Tuning an antibody Fv against ribosomal protein uL23

The starting design is a 227-residue antibody Fv that sits against helices and the C-terminal tail of large ribosomal subunit protein uL23 from Thermoprotei.

Target sequence: MSSPIRRFVLTEKALMLAERENKITLIVDRSATKKTIKDEVERLYGVKVSYVNTMITPRGEKKAVVKLAPEHNAFDLLSRLGLL

Starting design: VH: QVQLVQSGAEVKKPGASVKVSCKASGYTFSKNVVHWVRQAPGQGLEWMGYIISFISLLKYNEKFKGKATMTSDTSASTAYMELSSLRSDDTAVYYCARRDLDTVNLPDYWGQGTTVTVSS VL: DIVMTQSPSTLSASVGDRVTITCKASQSVSGYLAWYQQKPGKAPKLLISDASILASGVPSRFSGSGSGTEFTLTISSLQPDDFATYFCQQRYSSPRTFGQGTKLEIK

The two are predicted to dock like this:
């Protein structure tokens, strides 16, 4: 009953990934799997996800880099959500 | 509190250029997105693009690539838009609108508009 | 580009009337549509975001509805301050595009 998504990352690197590679960057629950992140992004934002990469940051947070399917645009998504 | 003040009206001849400024005052911000929108006389609104001020990342409406150049000076809280090779159909009011990336619940703030008139 | 078409282009109404303005998109914009009010010589003012969410300070007589390709702005009881031009804007895809506007005039 909980969303694994905590927040969007809007650093320079994250925004460049969105422009150049059609990827959004998220902070997620440490326990989240690539599958649960993909499913939740697709459900919440109405997009298709190609793949998810995850990593643990030096601060101990789980970061997910989510590649959107080519029919979706990462900057359009950020704009729709009021992040831009 | 937040105010956006744009530079004053400009009258230009065809072929000239103009640089419109948009300065934020009344708050301190670290990151923002500045949108530019134009409105030709008696007509609707056209979105021209945005600049993300702290990294100079840009998105232009393709219609305005080559016509408009957006820049920012983060230390002065000022965004600029330069229009080149002006033609009479560039006559319009040009608006800036700012969004603070750190505060997602604030509405976009609009400048008062800058009238650019291009006539021979 | 997603074309936004408003109807009517001009609407004459009296204080107290209920008015409805329609905005149609050339393709689905889901729920990512905003409504703006613009008075002569002024910048546009945001009224509604996400098709139906009133912006801060906007009177409750304004409401929005719709999804996909068809959206409406309704003013339940027109006030003198409401005579203006109204624009819809889709925020679903770049470039963001506006409708051509609806001028609401006093009858």
């Amino acid at each position: 009953m909980s969303s694994p998504i905590r927040r969007f990352v809007l650093t320079e690197k994250a925004l460049m990934l969105a422009e150049r590679e059609n990827k959004i960057t998220l902070i997620v629950d440490r326990s989240a799997t690539k599958k649960t992140i993909k499913d939740e992004v697709e459900r919440l934002y109405g997009v298709k996800v190609s793949y998810v990469n995850t990593m643990i940051t030096p601060r101990g947070e789980k970061k997910a880099v989510v590649k959107l399917a080519p029919e979706h645009n990462a900057f359009d998504l950020l704009s729709r959500l009021g992040l831009l | 509190q937040v105010q956006l003040v744009q530079s004053g009206a400009e009258v230009k001849k065809p072929g000239a250029s103009v640089k419109v400024s948009c300065k934020a005052s009344g708050y301190t911000f670290s990151k923002n997105v500045v949108h530019w929108v134009r409105q030709a006389p008696g007509q609707g609104l056209e979105w021209m693009g945005y600049i993300i001020s702290f990294i100079s990342l840009l998105k232009y409406n393709e219609k305005f690539k080559g016509k408009a150049t957006m820049t920012s000076d983060t230390s002065a809280s000022t965004a600029y838009m330069e229009l080149s090779s002006l033609r009479s159909d560039d006559t319009a009011v040009y608006y800036c609108a700012r969004r603070d990336l750190d505060t997602v619940n604030l509405p976009d703030y609009w400048g008062q508009g800058t009238t650019v008139t291009v006539s021979s | 580009d997603i074309v936004m078409t408003q109807s009517p282009s001009t609407l004459s109404a009296s204080v107290g009337d209920r008015v409805t303005i329609t905005c149609k998109a050339s393709q689905s914009v889901s729920g990512y549509l905003a409504w703006y009010q613009q008075k002569p010589g002024k910048a546009p003012k945001l009224l509604i975001s996400d098709a139906s969410i009133l912006a801060s300070g906007v009177p409750s007589r304004f409401s929005g509805s719709g999804s996909g390709t068809e959206f409406t702005l309704t003013i339940s009881s027109l006030q003198p301050d409401d005579f203006a031009t109204y624009f819809c804007q889709q925020r679903y895809s770049s470039p963001r595009t506006f409708g051509q506007g609806t001028k609401l005039e006093i009858k």

Numbering runs sequentially along each chain. Binder residues carry a VH or VL prefix, and all others belong to the target. Every structure and every effect on binding here is a computational prediction, not a measurement.

In CDR-H2, VH Y50, VH I52, VH F54, VH I55 and VH L57 cover a helical patch around target L15 and F75. VH V33, VH R99 and VH L101 surround the target's last residue, L84. The light chain meets D76, S79 and R80. Each candidate is compared with the incumbent, the best design so far.

Predicted binding strength for VH Y50→F/VL Y92→N is about level with the starting design. Phenylalanine rests on F75 as tyrosine does, suggesting that the hydroxyl is dispensable. In CDR-L3, asparagine stays against R80 but loses the backbone hydrogen bond to it. Neither change is kept.

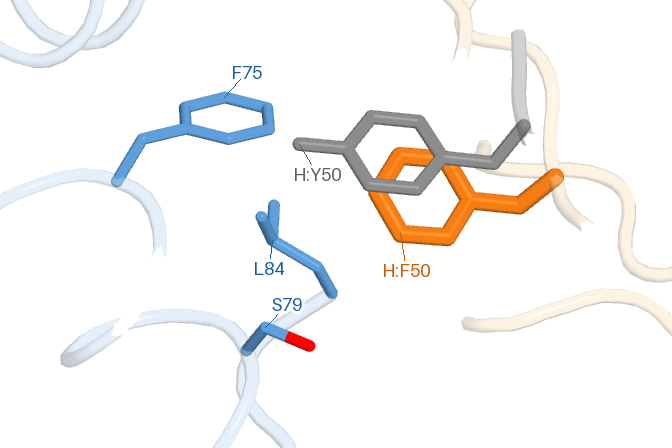
VH Y50→F beside target F75, S79 and L84, with the old side chain gray, the new one orange and target residues blue. Throughout, dashed lines are the polar contacts of just the one model drawn; the text counts only contacts that most of the models share.

In a word, the prediction for VH N32→D/VL R91→H is better. In CDR-L3, arginine only grazes D76, S79 and R80, whereas histidine hydrogen-bonds to the R80 backbone. VH position 32, in CDR-H1, has no lasting contact either way. VH H35 and VL R96 also gain bonds to the target backbone, while some packing shifts. The credit cannot be divided, and both changes carry forward.

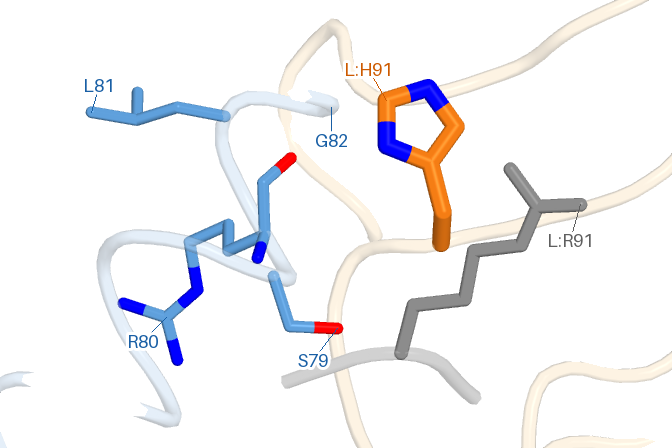
VL R91→H with target S79, R80, L81 and G82.

The bottom line on VH R99→L/VL Y32→E is poorer predicted binding. Leucine in CDR-H3 still touches L83 and L84 but cannot supply arginine's hydrogen bond to the G82 backbone. Glutamate in CDR-L1 keeps tyrosine's contact with R80 and loses L81. Either loss could matter, and the incumbent stays.

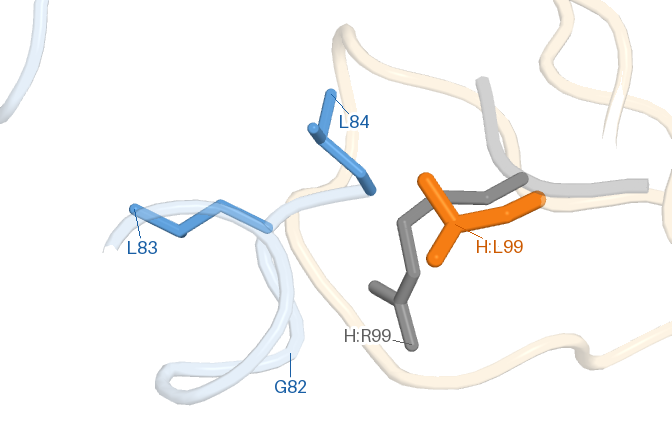
VH R99→L with target G82, L83 and L84.

With VH R99→K/VL R96→E on the binder, computed binding is roughly flat. Lysine preserves the bond to G82. Glutamate in CDR-L3 gives up arginine's bonds to the S79 and L84 backbones, while VH K59 gains a salt bridge to D76 that may compensate. The pair is not adopted.

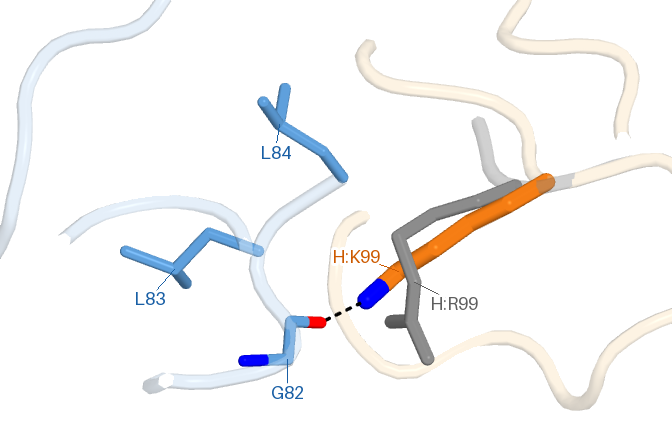
VH R99→K with target G82, L83 and L84.

Carrying VL Y92→E/VL R96→L, the modelled complex appears far less stable than the incumbent. Glutamate keeps the backbone bond to R80 and adds a salt bridge, but leucine merely brushes S79, without arginine's hydrogen bonds. That loss alone is an incomplete explanation, since the previous candidate tolerates it.

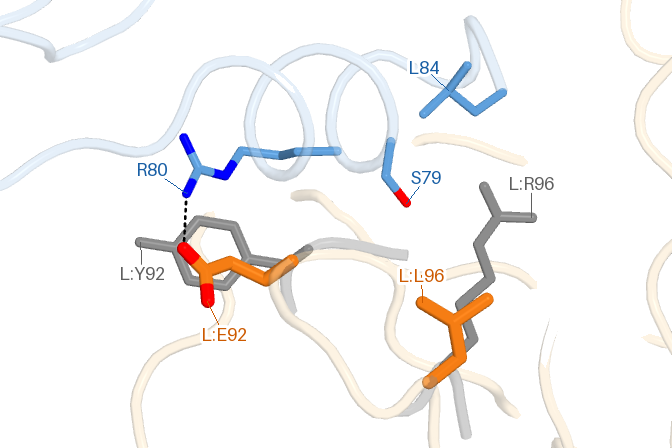
VL Y92→E/VL R96→L with target S79, R80 and L84.

For VH P107→E, predicted binding strength is higher than for the incumbent. Neither residue at this CDR-H3 position holds a contact with the target, so contacts do not explain the gain. Removing proline may let the loop settle differently. The change is kept.

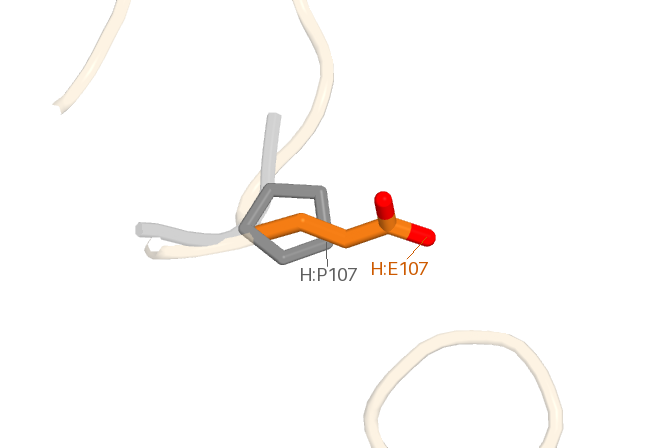
VH P107→E, with no target residue near enough to draw.

Summed up briefly, VH F54→W is predicted to be far worse. Phenylalanine lies against E12 and L15, while tryptophan retains only L15, and neighbouring CDR-H2 contacts rearrange. The larger ring probably fits this helical surface poorly, and phenylalanine stays.

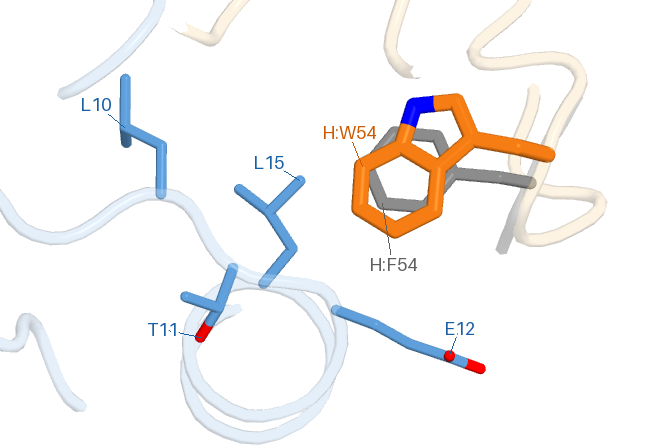
VH F54→W with target L10, T11, E12 and L15.

The verdict on VH R99→L/VH N105→D is much poorer predicted binding. In the incumbent's CDR-H3, VH R99 bonds to G82 and touches L84, while VH N105 has no regular contact. The candidate cannot be placed reliably on the target, so its contacts are unknown, though leucine's side chain could not make that bond.

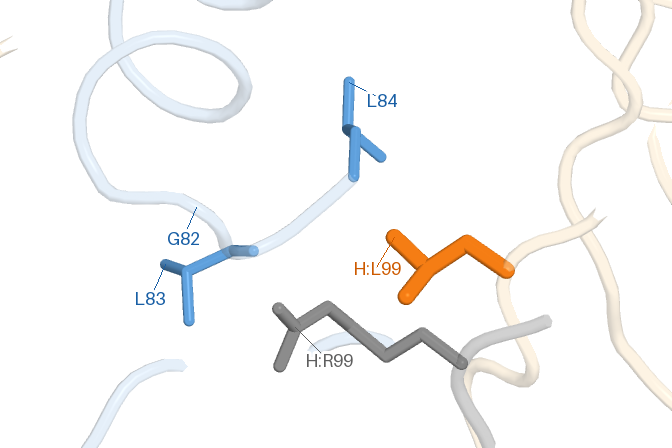
VH R99→L with target G82, L83 and L84.

Putting VH V104→E/VL A55→Q on the binder leaves expected binding about flat. Glutamate reaches from CDR-H3 to form a salt bridge with R7, where valine has no stable contact. VL position 55, in CDR-L2, remains uninvolved. The new charge pair may only repay the cost of shedding water, and neither change is retained.

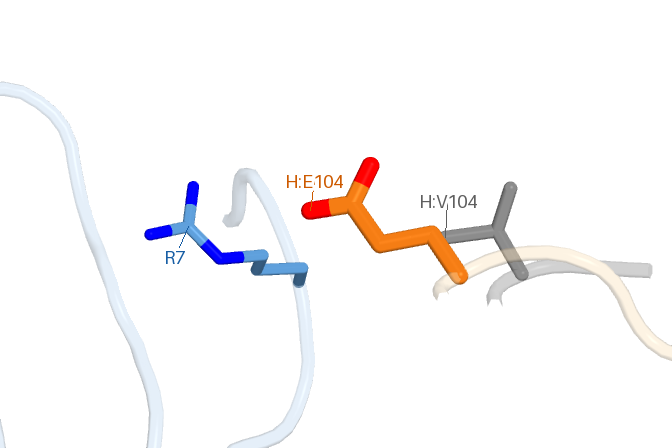
VH V104→E with target R7.

With VH K31→R/VH L58→A, the modelled complex appears more stable than the incumbent. Arginine in CDR-H1 hydrogen-bonds to the L10 backbone, whereas lysine has no consistent partner. VH position 58 engages the target in neither form, but nearby VH Y50 and VH I52 gain packing on L84, and VH I52 on L15. The new bond, a resettled CDR-H2 or both could be responsible. Both changes carry forward.

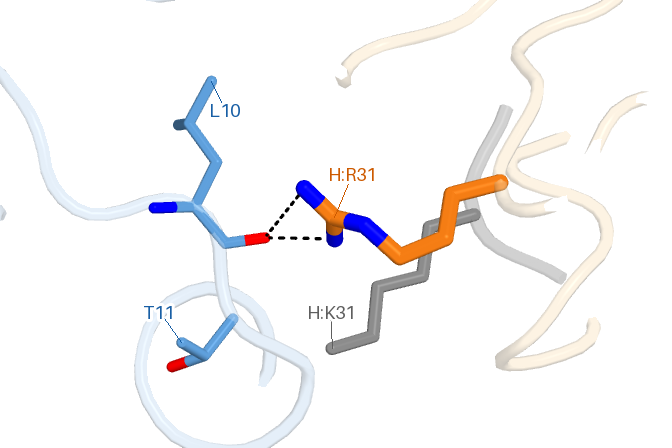
VH K31→R with target L10 and T11.

Computed binding strength for VH K59→L is lower than for the incumbent. Both side chains touch F75 from CDR-H2, but only lysine forms a salt bridge with E19. VH I52 also slips off L15. A positive charge seems useful at this edge of the hydrophobic patch, and lysine stays.

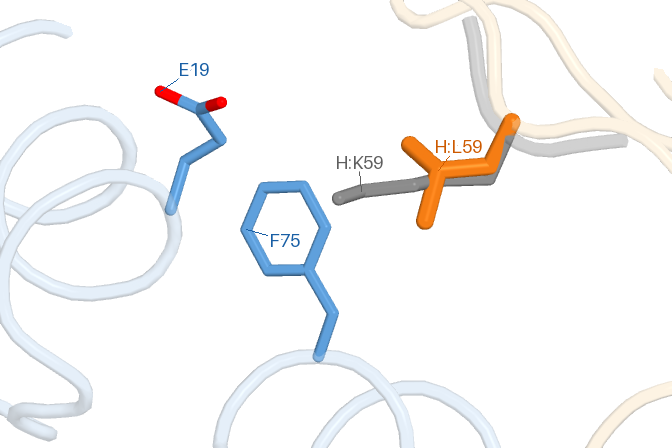
VH K59→L with target E19 and F75.

In short, the prediction for VH Y50→D/VL Y32→D is far worse. In the incumbent, VH Y50 rests on L84 and VL Y32 on R80 and L81. The candidate has no dependable bound arrangement to inspect. Small, charged aspartates are plausibly poor substitutes for broad rings next to leucines.

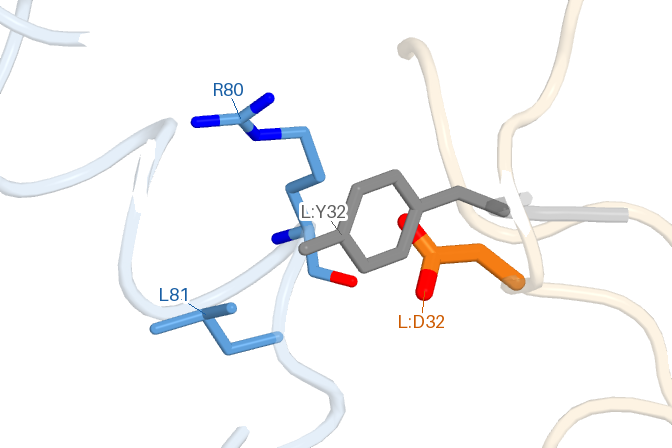
VL Y32→D with target R80 and L81.

The bottom line on VH D108→P/VL H91→R is improved predicted binding. The restored arginine keeps histidine's bond to the R80 backbone and adds packing against R80 and G82, a closer engagement than it has in the starting design. VH position 108, in CDR-H3, has no persistent contact before or after, though proline could shape the loop. Both changes join the incumbent, with their separate effects unresolved.

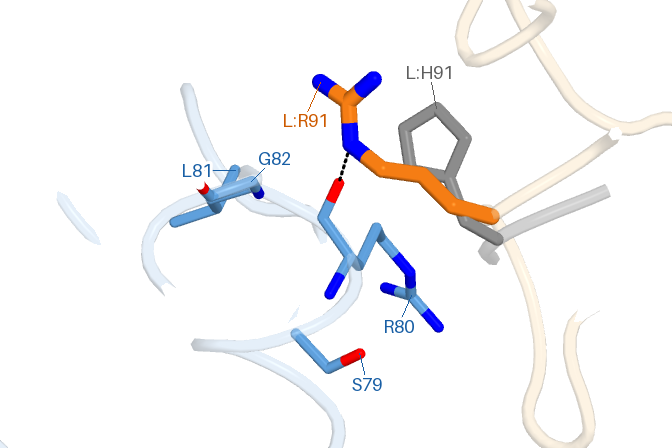
VL H91→R with target S79, R80, L81 and G82.

With VL R96→K on the binder, computed binding goes down. Lysine keeps a hydrogen bond to S79 but loses arginine's bonds to the S79 and L84 backbones, and VL R91 lets go of R80 and G82. Positive charge alone appears insufficient in this setting, so arginine remains.

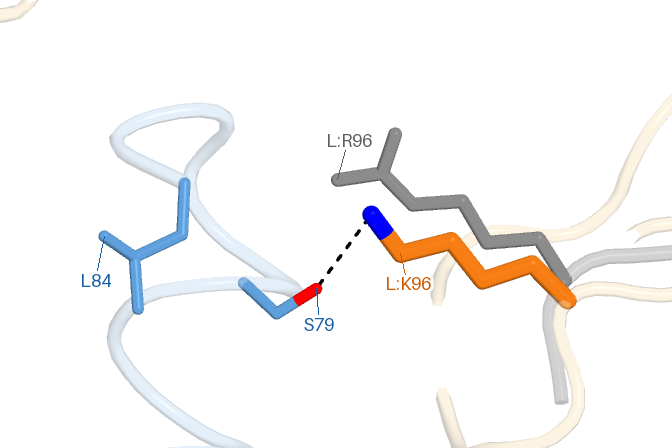
VL R96→K with target S79 and L84.

Carrying VH Y50→V/VL Y32→D, the complex is predicted to be far less stable. Valine loses tyrosine's contact with L84. Aspartate gains a salt bridge to R80 but gives up L81, while VL R91 loses its hold on R80 and VH I52 leaves L15. The added charge pair apparently cannot make up for these losses.

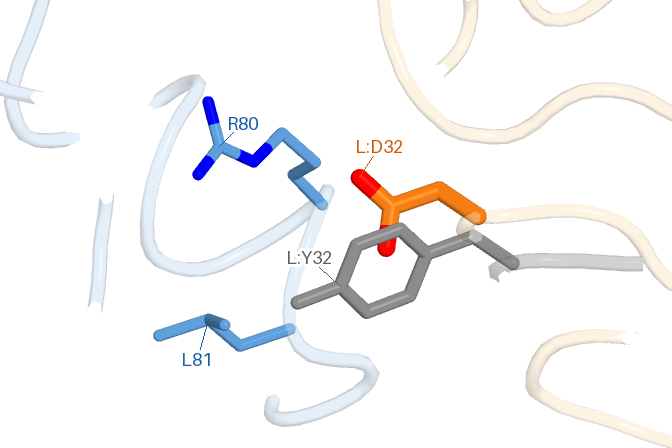
VL Y32→D with target R80 and L81.

Expected binding strength for VH Y50→T/VH L57→I is lower than for the incumbent. Isoleucine keeps leucine's contacts with E19 and F75 and adds M16, but threonine no longer meets L84. The missing ring is the likelier cause, although the pair does not isolate it.

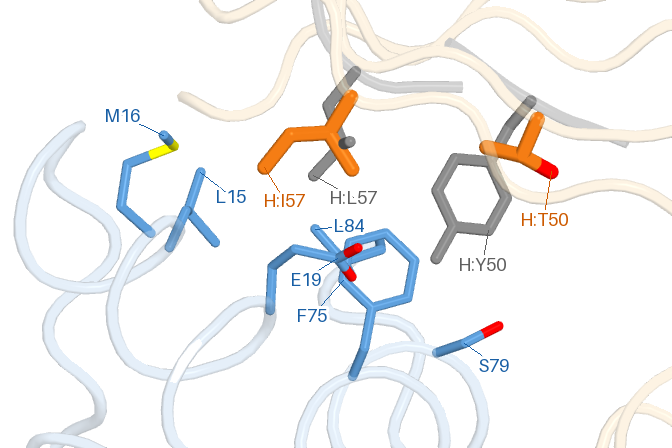
VH Y50→T/VH L57→I with target L15, M16, E19, F75, S79 and L84.

Put briefly, VL R96→W is predicted to be far worse. Tryptophan leans on S79 without arginine's hydrogen bonds to S79 and L84, and VL R91 again detaches from R80 and G82. The bulky ring probably disrupts this polar network, and the incumbent stands.

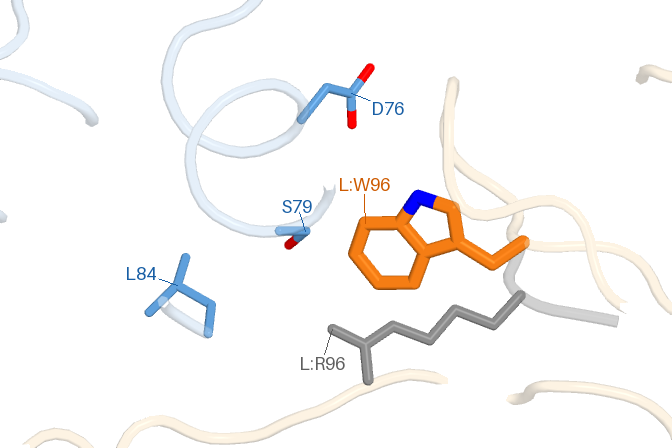
VL R96→W with target D76, S79 and L84.

The best design overall carries VH K31→R/VH N32→D/VH L58→A/VH P107→E/VH D108→P, with VL back at its starting sequence. It is predicted to bind far better than the starting design, and its interface is modelled with confidence.

Final design: VH: QVQLVQSGAEVKKPGASVKVSCKASGYTFSRDVVHWVRQAPGQGLEWMGYIISFISLAKYNEKFKGKATMTSDTSASTAYMELSSLRSDDTAVYYCARRDLDTVNLEPYWGQGTTVTVSS VL: DIVMTQSPSTLSASVGDRVTITCKASQSVSGYLAWYQQKPGKAPKLLISDASILASGVPSRFSGSGSGTEFTLTISSLQPDDFATYFCQQRYSSPRTFGQGTKLEIK

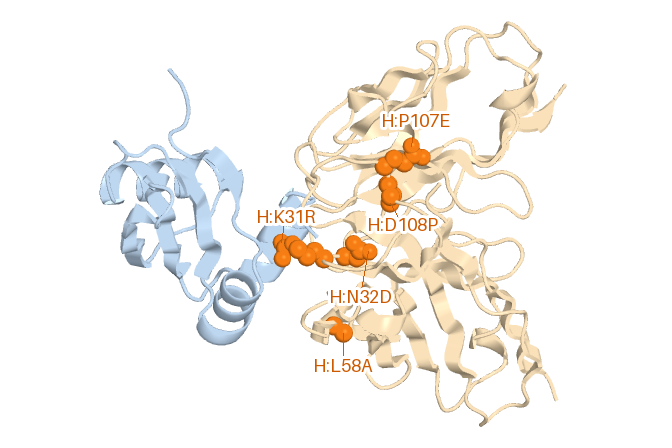
The whole final complex, with the target pale blue, the binder pale orange and side chains that differ from the start as orange spheres.

Against this target, the predictions favor hydrogen bonds to exposed backbone, especially near the C-terminus. Arginines supply them: VH R31 to L10, VH R99 to G82, VL R91 to R80, and VL R96 to S79 and L84. Lysine can preserve the bond at VH position 99. The case for VL R96 is the most direct, since lysine and tryptophan each do worse as lone changes, although glutamate is tolerated in an earlier paired candidate.

The predictions also favor aromatic rings at VH position 50, against L84, and VL position 32, against R80 and L81, though that evidence comes from pairs. The patch around L15 and F75 suits hydrophobic CDR-H2 side chains, including VH F54, with VH K59 pairing with E19 at its edge. Positions without direct contacts deserve attention too, as VH E107 shows.

The changes to avoid, on these predictions, are enlarging VH F54 to tryptophan, putting leucine in place of VH K59 or VH R99, and trading VH Y50 or VL Y32 for small or acidic residues. A new salt bridge is no guarantee of better predicted binding, particularly when existing packing or bonds to the target backbone are lost along the way.